The target is small ribosomal subunit protein bS16 from Acidimicrobiales.

Target sequence: MSVKLRLVRMGKKKRPTYRVIAADARSPRDGRFIEVLGTYNPVTKVVVEADGTGPSSPADIKIDSEKALKWLRQGAQPTERVRKLLEISGTWDQFKGGSN

Starting nanobody, numbered sequentially along the chain: QVQLVESGGGMVQPGGSLRLSCAASGFPIQYFYMSWVRRAPGKGPEWVSYIDFLGLVILYADSVKGRFTISRDNAKNTLYLQMNSLKPEDTALYYCARIDAGTPSFDYWGQGTQVTVSS

This is the structural model for those sequences.
Amino acid sequence: MSVKLRLVRMGKKKRPTYRVIAADARSPRDGRFIEVLGTYNPVTKVVVEADGTGPSSPADIKIDSEKALKWLRQGAQPTERVRKLLEISGTWDQFKGGSN
Amino acid sequence: QVQLVESGGGMVQPGGSLRLSCAASGFPIQYFYMSWVRRAPGKGPEWVSYIDFLGLVILYADSVKGRFTISRDNAKNTLYLQMNSLKPEDTALYYCARIDAGTPSFDYWGQGTQVTVSS
């Protein structure tokens, strides 16, 4: 009920990485969290190839669907950014279509 | 169909400013990395800037840092490039390009908008 699913920035300024976490909505943003649900490593370098093809490395999105669904089904509220990650990973569709 | 249409280019004196727009249709930009790329006369493409689909990471080429600002308006499905303190070496055809969130490729490009900086 008072649980949020949100991102926490990790890593260095030039190589940011993010964890997707479940946290009590009343906790400070730099306080304790309940559980890590996944990671997001954004693209941090872009090059343009001669033929116009794009960056040298993909973004890495890893969501533990079982853990995320558990919290979503208990009413946890994802931030807009976490919701987009859940949509891209397919977890959001499982939640919306989910029944036994 | 996916389409990217750039606008806002033109002629400007050194030190001037321009704001480029890229109107996207056929897809919601909020799910994609978006980038600006430029091609100067007689040269290959040079990456200028990009913004990730979450708005958490914004990067600039060293040649434009502090002068250019990328932004987007997801409600208008439009990408922007504010260009200040323009120099003759910024003269180029400026393209808007899309990167898929899960793969490292530019899959769609606009036709470009010309920026010319000369006294």
């Amino acid at each position: 009920m008072s649980v949020k699913l949100r991102l926490v920035r990790m890593g260095k300024k030039k190589r940011p990485t993010y964890r997707v976490i479940a946290a009590d909505a009343r906790s400070p943003r730099d306080g304790r969290f309940i559980e890590v649900l996944g990671t997001y490593n954004p693209v941090t370098k872009v090059v343009v190839e001669a033929d116009g093809t794009g960056p040298s490395s993909p973004a890495d999105i890893k969501i533990d669907s079982e853990k995320a669904l558990k919290w979503l089904r208990q009413g946890a509220q994802p931030t807009e950014r976490v919701r987009k990650l859940l949509e891209i990973s397919g977890t959001w569709d499982q939640f919306k279509g989910g029944s036994n | 169909q996916v389409q990217l249409v750039e606008s806002g280019g033109g002629m400007v004196q050194p030190g001037g400013s321009l704001r480029l727009s890229c109107a996207a249709s056929g897809f919601p930009i909020q799910y994609f990395y978006m980038s600006w790329v430029r091609r100067a006369p007689g040269k290959g493409p040079e990456w200028v800037s990009y913004i990730d689909f979450l708005g958490l990471v914004i990067l600039y080429a060293d040649s434009v840092k502090g002068r250019f600002t990328i932004s987007r308006d997801n409600a208008k499905n439009t990408l922007y490039l504010q260009m200040n303190s323009l120099k003759p070496e910024d003269t180029a055809l400026y393209y808007c390009a899309r990167i898929d969130a899960g793969t490292p490729s530019f899959d769609y490009w606009g036709q470009g908008t010309q920026v010319t900086v000369s006294s």

Every structure and binding outcome described here is computed rather than measured.

The first candidate carries Q30→E and A101→V, and the predicted effect on binding is an improvement over the start. In CDR1, Q30 only rests against target K84, whereas glutamate adds a salt bridge, despite the like charge of target E80 nearby. In CDR3, A101 grazes target A59, while the larger valine reaches target I61. Either swap could be responsible, and both enter the reference, the design on which subsequent candidates are built.

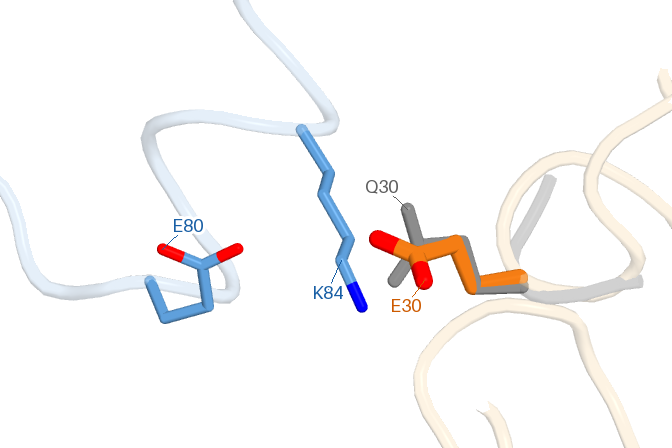
Q30→E beside target E80 and K84, with the old side chain gray, the new one orange and target residues blue. Each close-up shows one of several predicted models, with close polar atoms joined by dashes; the text goes by what most predictions agree on, which may be fewer bonds.

With G55→Y, V101→W and F106→T, predicted affinity falls steeply. In the reference, G55 skims target R81, V101 meets target I61, and F106 lies against target V48, T53 and G54. The candidate has no reliable placement, so crowding by the new rings and loss of packing at 106 are only possible causes.

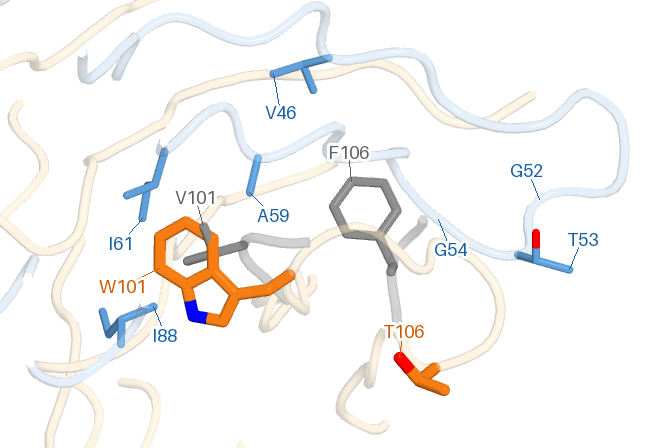
V101→W and F106→T, with target T53, G54, I61 and I88.

The G102→F, P104→G variant's modelled engagement with the target likely intensifies. Position 102, previously without a stable partner, now lays a hydrophobic ring against target I61 and I88, though V101 loses its contact with I61. Glycine gives up proline's packing on target P58 for a main-chain hydrogen bond with target S56, perhaps helped by a freer backbone. Both CDR3 swaps join the reference.

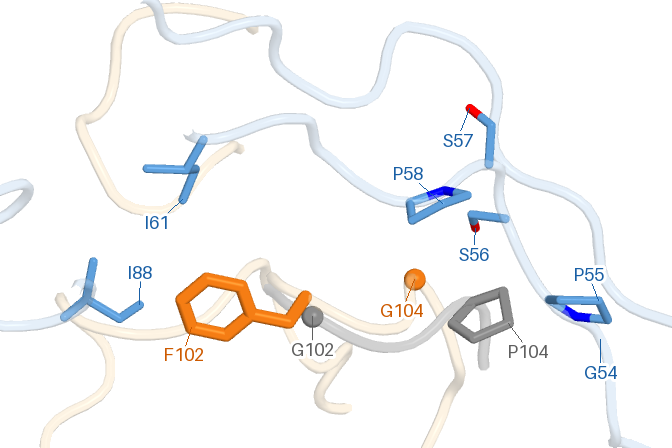
P104→G and G102→F, with target S56, P58, I61 and I88.

For L54→N with G104→R, the model gives severely impaired binding and no dependable complex. L54 in CDR2 normally nestles among target Y40, R81, K84 and L85, where a polar amide probably serves poorly. Arginine may also crowd the close approach of G104 to target S56.

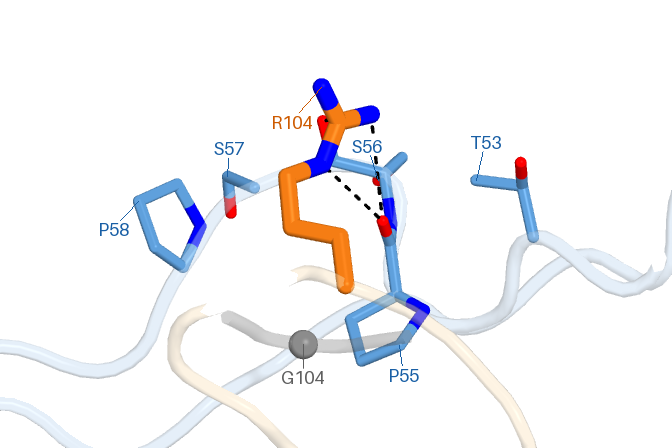
G104→R, with target P55, S56, S57 and P58.

If F32→Y and V57→T were made, binding would be expected to suffer. Neither ring at 32 holds a lasting contact, and threonine touches target P42 as valine does. The salt bridge from E30 to target K84 disappears, but the local contacts do not explain why.

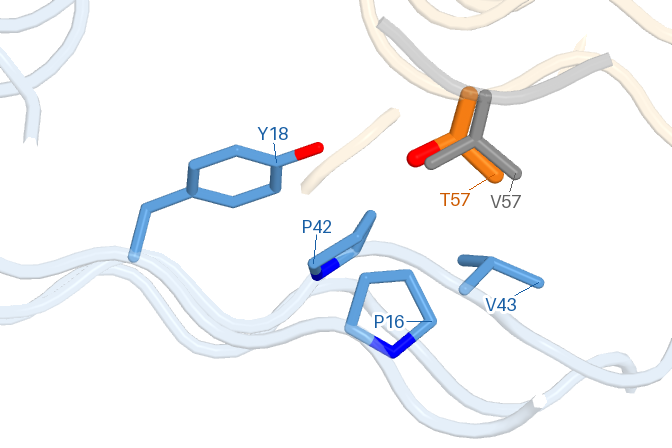
V57→T, with target P16, Y18, P42 and V43.

In the L54→M, L56→N mutant, predicted binding is greatly diminished, and no trustworthy arrangement emerges. The two leucines together cover target Y18, Y40, R81, K84 and L85. Methionine is hydrophobic but more flexible, and asparagine is polar, so either might loosen this packing.

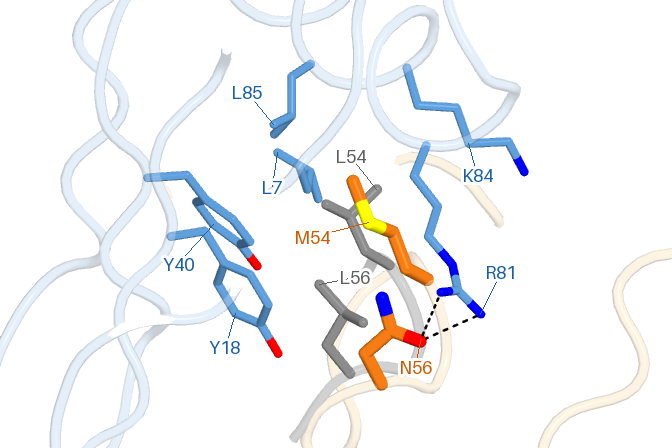
L54→M and L56→N, with target Y18, Y40, R81 and L85.

The computed effect of Y50→F and F106→K, judged against the reference, is an improvement. Losing the hydroxyl at 50 removes a hydrogen bond to the backbone of target V43, though the ring stays against that residue. Lysine trades phenylalanine's packing on target V46 and V48 for hydrogen bonds to the backbone of target T53 and G54, suggesting that this loop welcomes a polar donor. Binder Y33 also gains a bond to the backbone of target P42. Both swaps are kept.

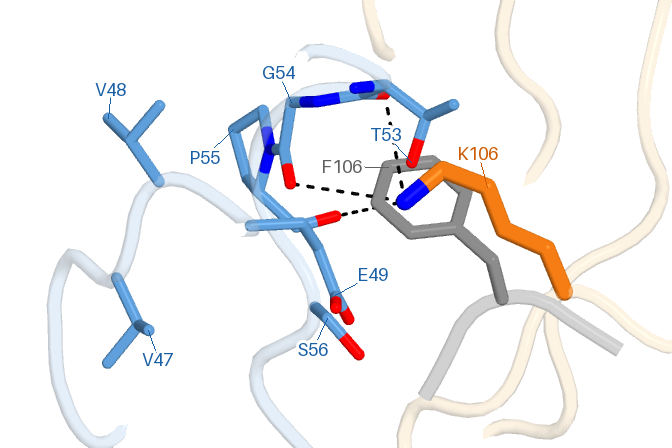
F106→K, with target V48, E49, T53 and G54.

With F53→E and G104→H, modelled affinity drops sharply, leaving the binder's position uncertain. F53 normally sits among target Y40, I61, K84, L85 and I88. Burying a charge in that largely hydrophobic pocket is probably costly, and histidine adds bulk near target S56.

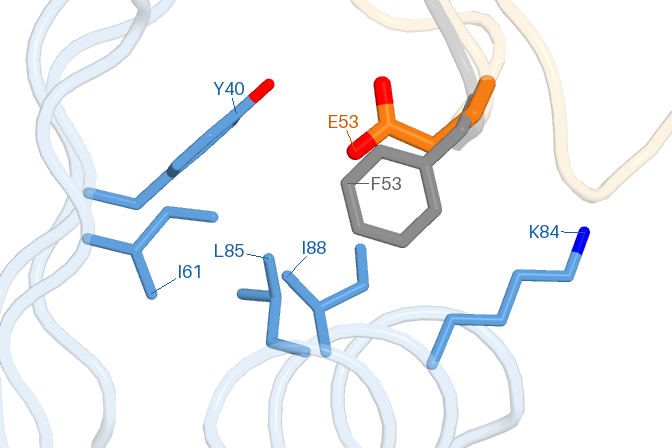
F53→E, with target Y40, I61, K84, L85 and I88.

The F53→N, L56→W variant's predicted engagement fades markedly, and no convincing complex forms. Asparagine is probably too small and polar to replace the ring at 53, while tryptophan may overfill leucine's place by target Y18 and R81.

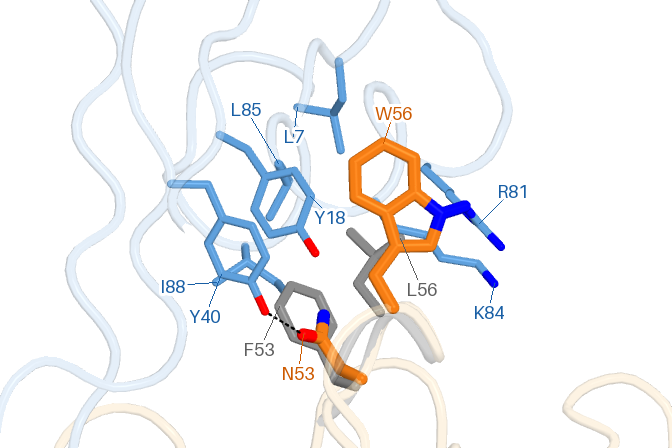
F53→N and L56→W, with target Y18, Y40, R81, L85 and I88.

For L56→Y with V101→P, the model reports heavily impaired binding, without a settled placement. In the reference, V101 touches target I88 and shares a main-chain hydrogen bond with target A59. Proline, rigid and lacking an amide hydrogen, could disrupt that pairing, and a ring may fit poorly at 56.

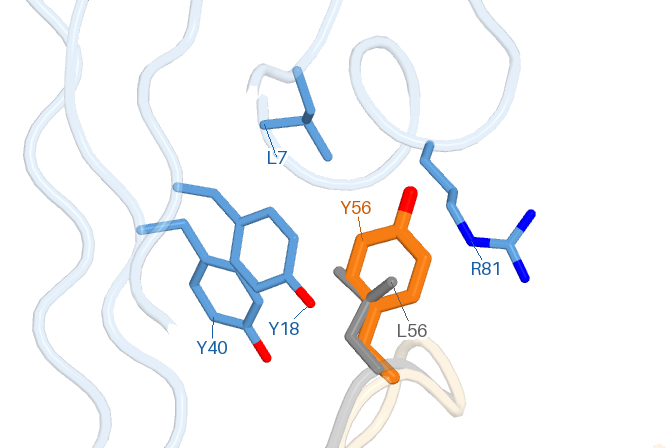
L56→Y, with target L7, Y18, Y40 and R81.

If G55→W and G104→T were made, binding would be badly compromised, according to the prediction. Tryptophan only brushes target R81, as glycine does. Threonine retains a hydrogen bond to target S56 and adds packing from S56 to P58, but binder K106 loses its bond to target T53. The added bulk may shift the loops unfavorably.

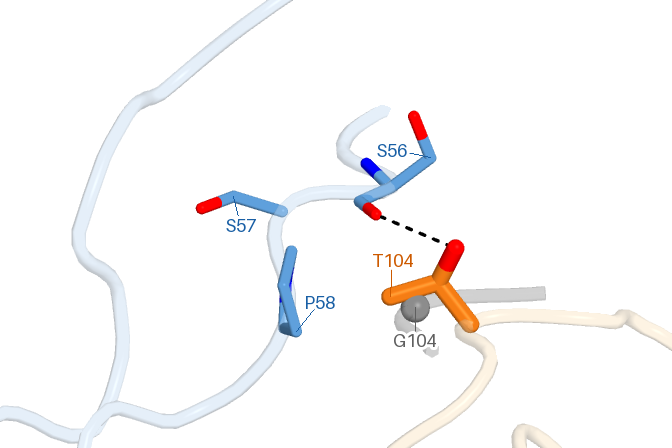
G104→T, with target S56, S57 and P58.

In the I99→M, G104→L mutant, computed binding is much diminished. Position 99 remains at the fringe of target P55. Leucine presses on target S56, S57 and P58 without glycine's hydrogen bond, and binder K106 loses its bond to target G54. Room at 104 appears limited, although no candidate tests that position alone.

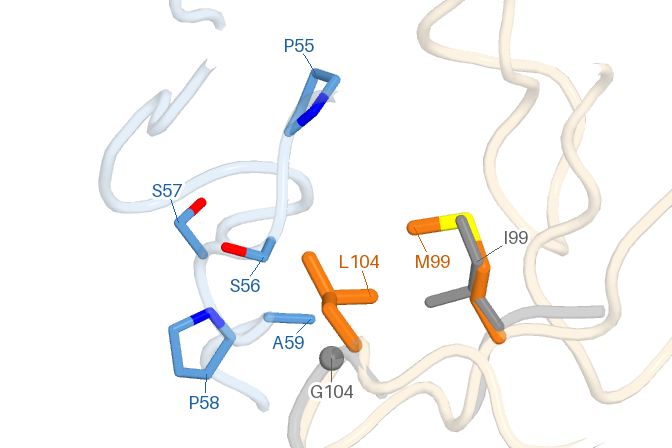
G104→L and I99→M, with target P55, S56, S57 and P58.

The predicted effect of Y33→A and F53→L on binding is a reduction. Alanine loses tyrosine's hydrogen bond and packing with target P42. Leucine still meets target Y40 and I88 but no longer I61, K84 or L85, which suggests that the pocket needs size as well as hydrophobicity.

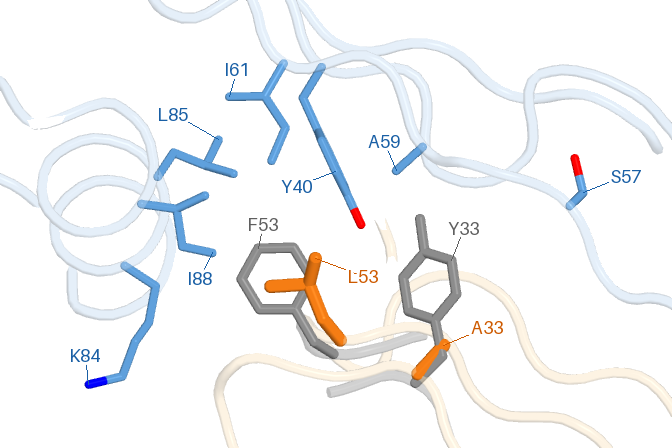
F53→L and Y33→A, with target Y40, I61, K84, L85 and I88.

With Y33→H and T103→D, expected affinity falls. Histidine makes only glancing contacts and drops the hydrogen bond to target P42, while aspartate brings an unpartnered charge near target S56 and P58. Binder F53 also slips off target K84, so the cause may be shared.

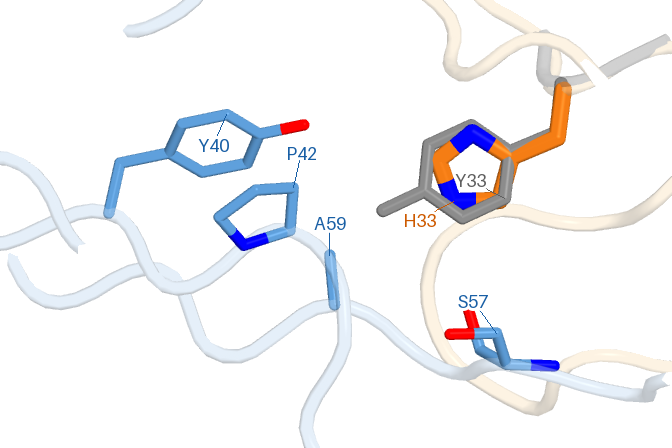
Y33→H, with target Y40, P42, S57 and A59.

The F50→R, T103→M variant's modelled engagement likely remains steady. Arginine exchanges packing on target V43 for hydrogen bonds to the backbone of target P42 and S57, while binder K106 loses its bond to target G54. Position 103 still scarcely reaches target P58. Gains and losses seem to cancel, and the reference stands.

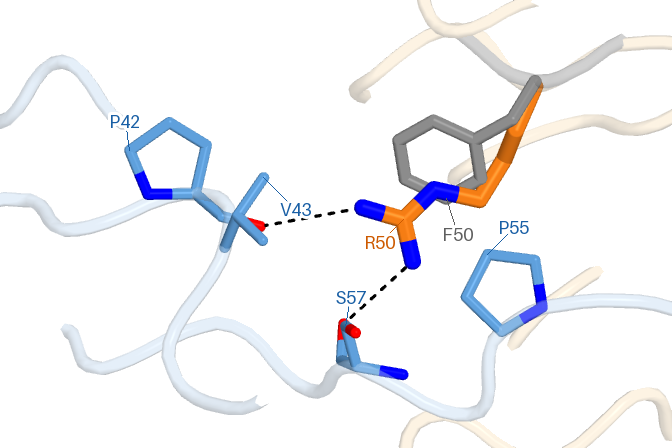
F50→R, with target P42, V43, P55 and S57.

For Y33→N, G55→S and G104→A, the model gives improved binding. Alanine keeps the backbone hydrogen bond to target S56 and fits its methyl group against target S56, S57 and P58. Binder I99 now meets target S56, and K106 bonds to it in place of the backbone of target T53 and G54. Serine, like glycine, hardly touches target R81. Asparagine gives up the contacts with target P42, so their loss alone may not explain the earlier results at 33. Alanine is a plausible but unproven source of the gain, and all three swaps enter the reference.

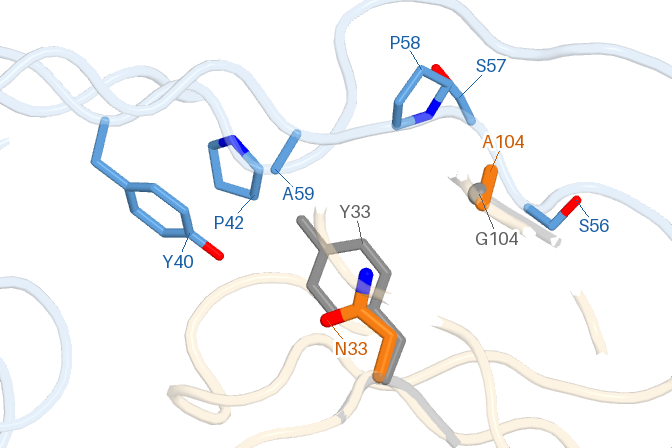
G104→A and Y33→N, with target P42, S56, S57 and P58.

If A104→G and S105→E were made, predicted binding would probably be about unchanged. Glycine loses alanine's packing and hydrogen bond, and position 105 goes from no stable contact to grazing target S56. Binder K106 shifts its bond from target S56 to the backbone of T53. The contacts do not clearly explain the tie, which cautions against crediting alanine alone. Neither swap is kept.

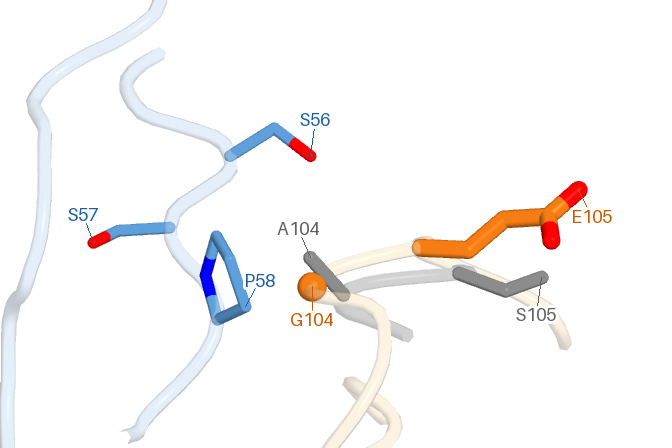
A104→G and S105→E, with target S56, S57 and P58.

The best design carries Q30→E, Y33→N, Y50→F, G55→S, A101→V, G102→F, P104→A and F106→K. It is predicted to bind far better than the start, with a confidently modelled interface.

Final sequence: QVQLVESGGGMVQPGGSLRLSCAASGFPIEYFNMSWVRRAPGKGPEWVSFIDFLSLVILYADSVKGRFTISRDNAKNTLYLQMNSLKPEDTALYYCARIDVFTASKDYWGQGTQVTVSS

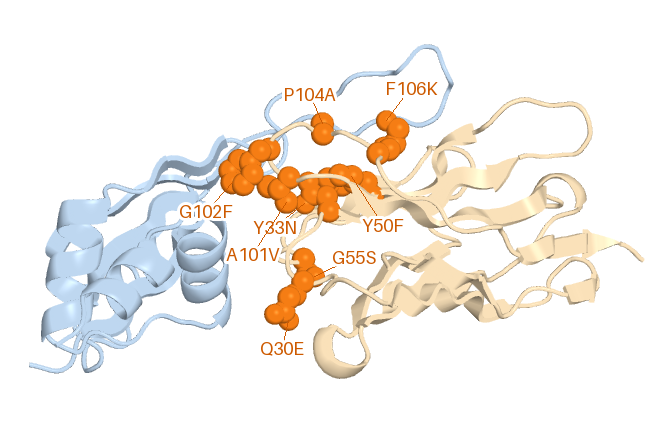
The whole final complex, with the target pale blue, the binder pale orange and side chains that differ from the start as orange spheres.

The predictions favor a hydrophobic core built from binder F53, L54 and L56, covering target Y18, Y40 and the helical face from R81 to I88. V101 and F102 extend it over target I61 and I88, with the V101 backbone bonded to target A59. Around the core, binder D52 and Y31 hydrogen-bond to target Y40 and E87 respectively, and E30 lies against target K84, although its salt bridge does not persist.

Along the target loop from E49 to P58, they favor alanine or glycine at binder position 104 and a long polar donor at 106, where lysine ends up pairing with target E49 and bonding to T53 and S56. Binder framework residues V37, P45, W47 and W109 gather around target T53. Position 50 appears to accept either an aromatic ring or arginine.

The changes to avoid are polar or smaller residues at 53, replacement of the leucines at 54 and 56, large rings at 55, proline or tryptophan at 101, and side chains bulkier than alanine at 104. Because the swaps come in groups, each of these preferences is an inference from the pattern across candidates.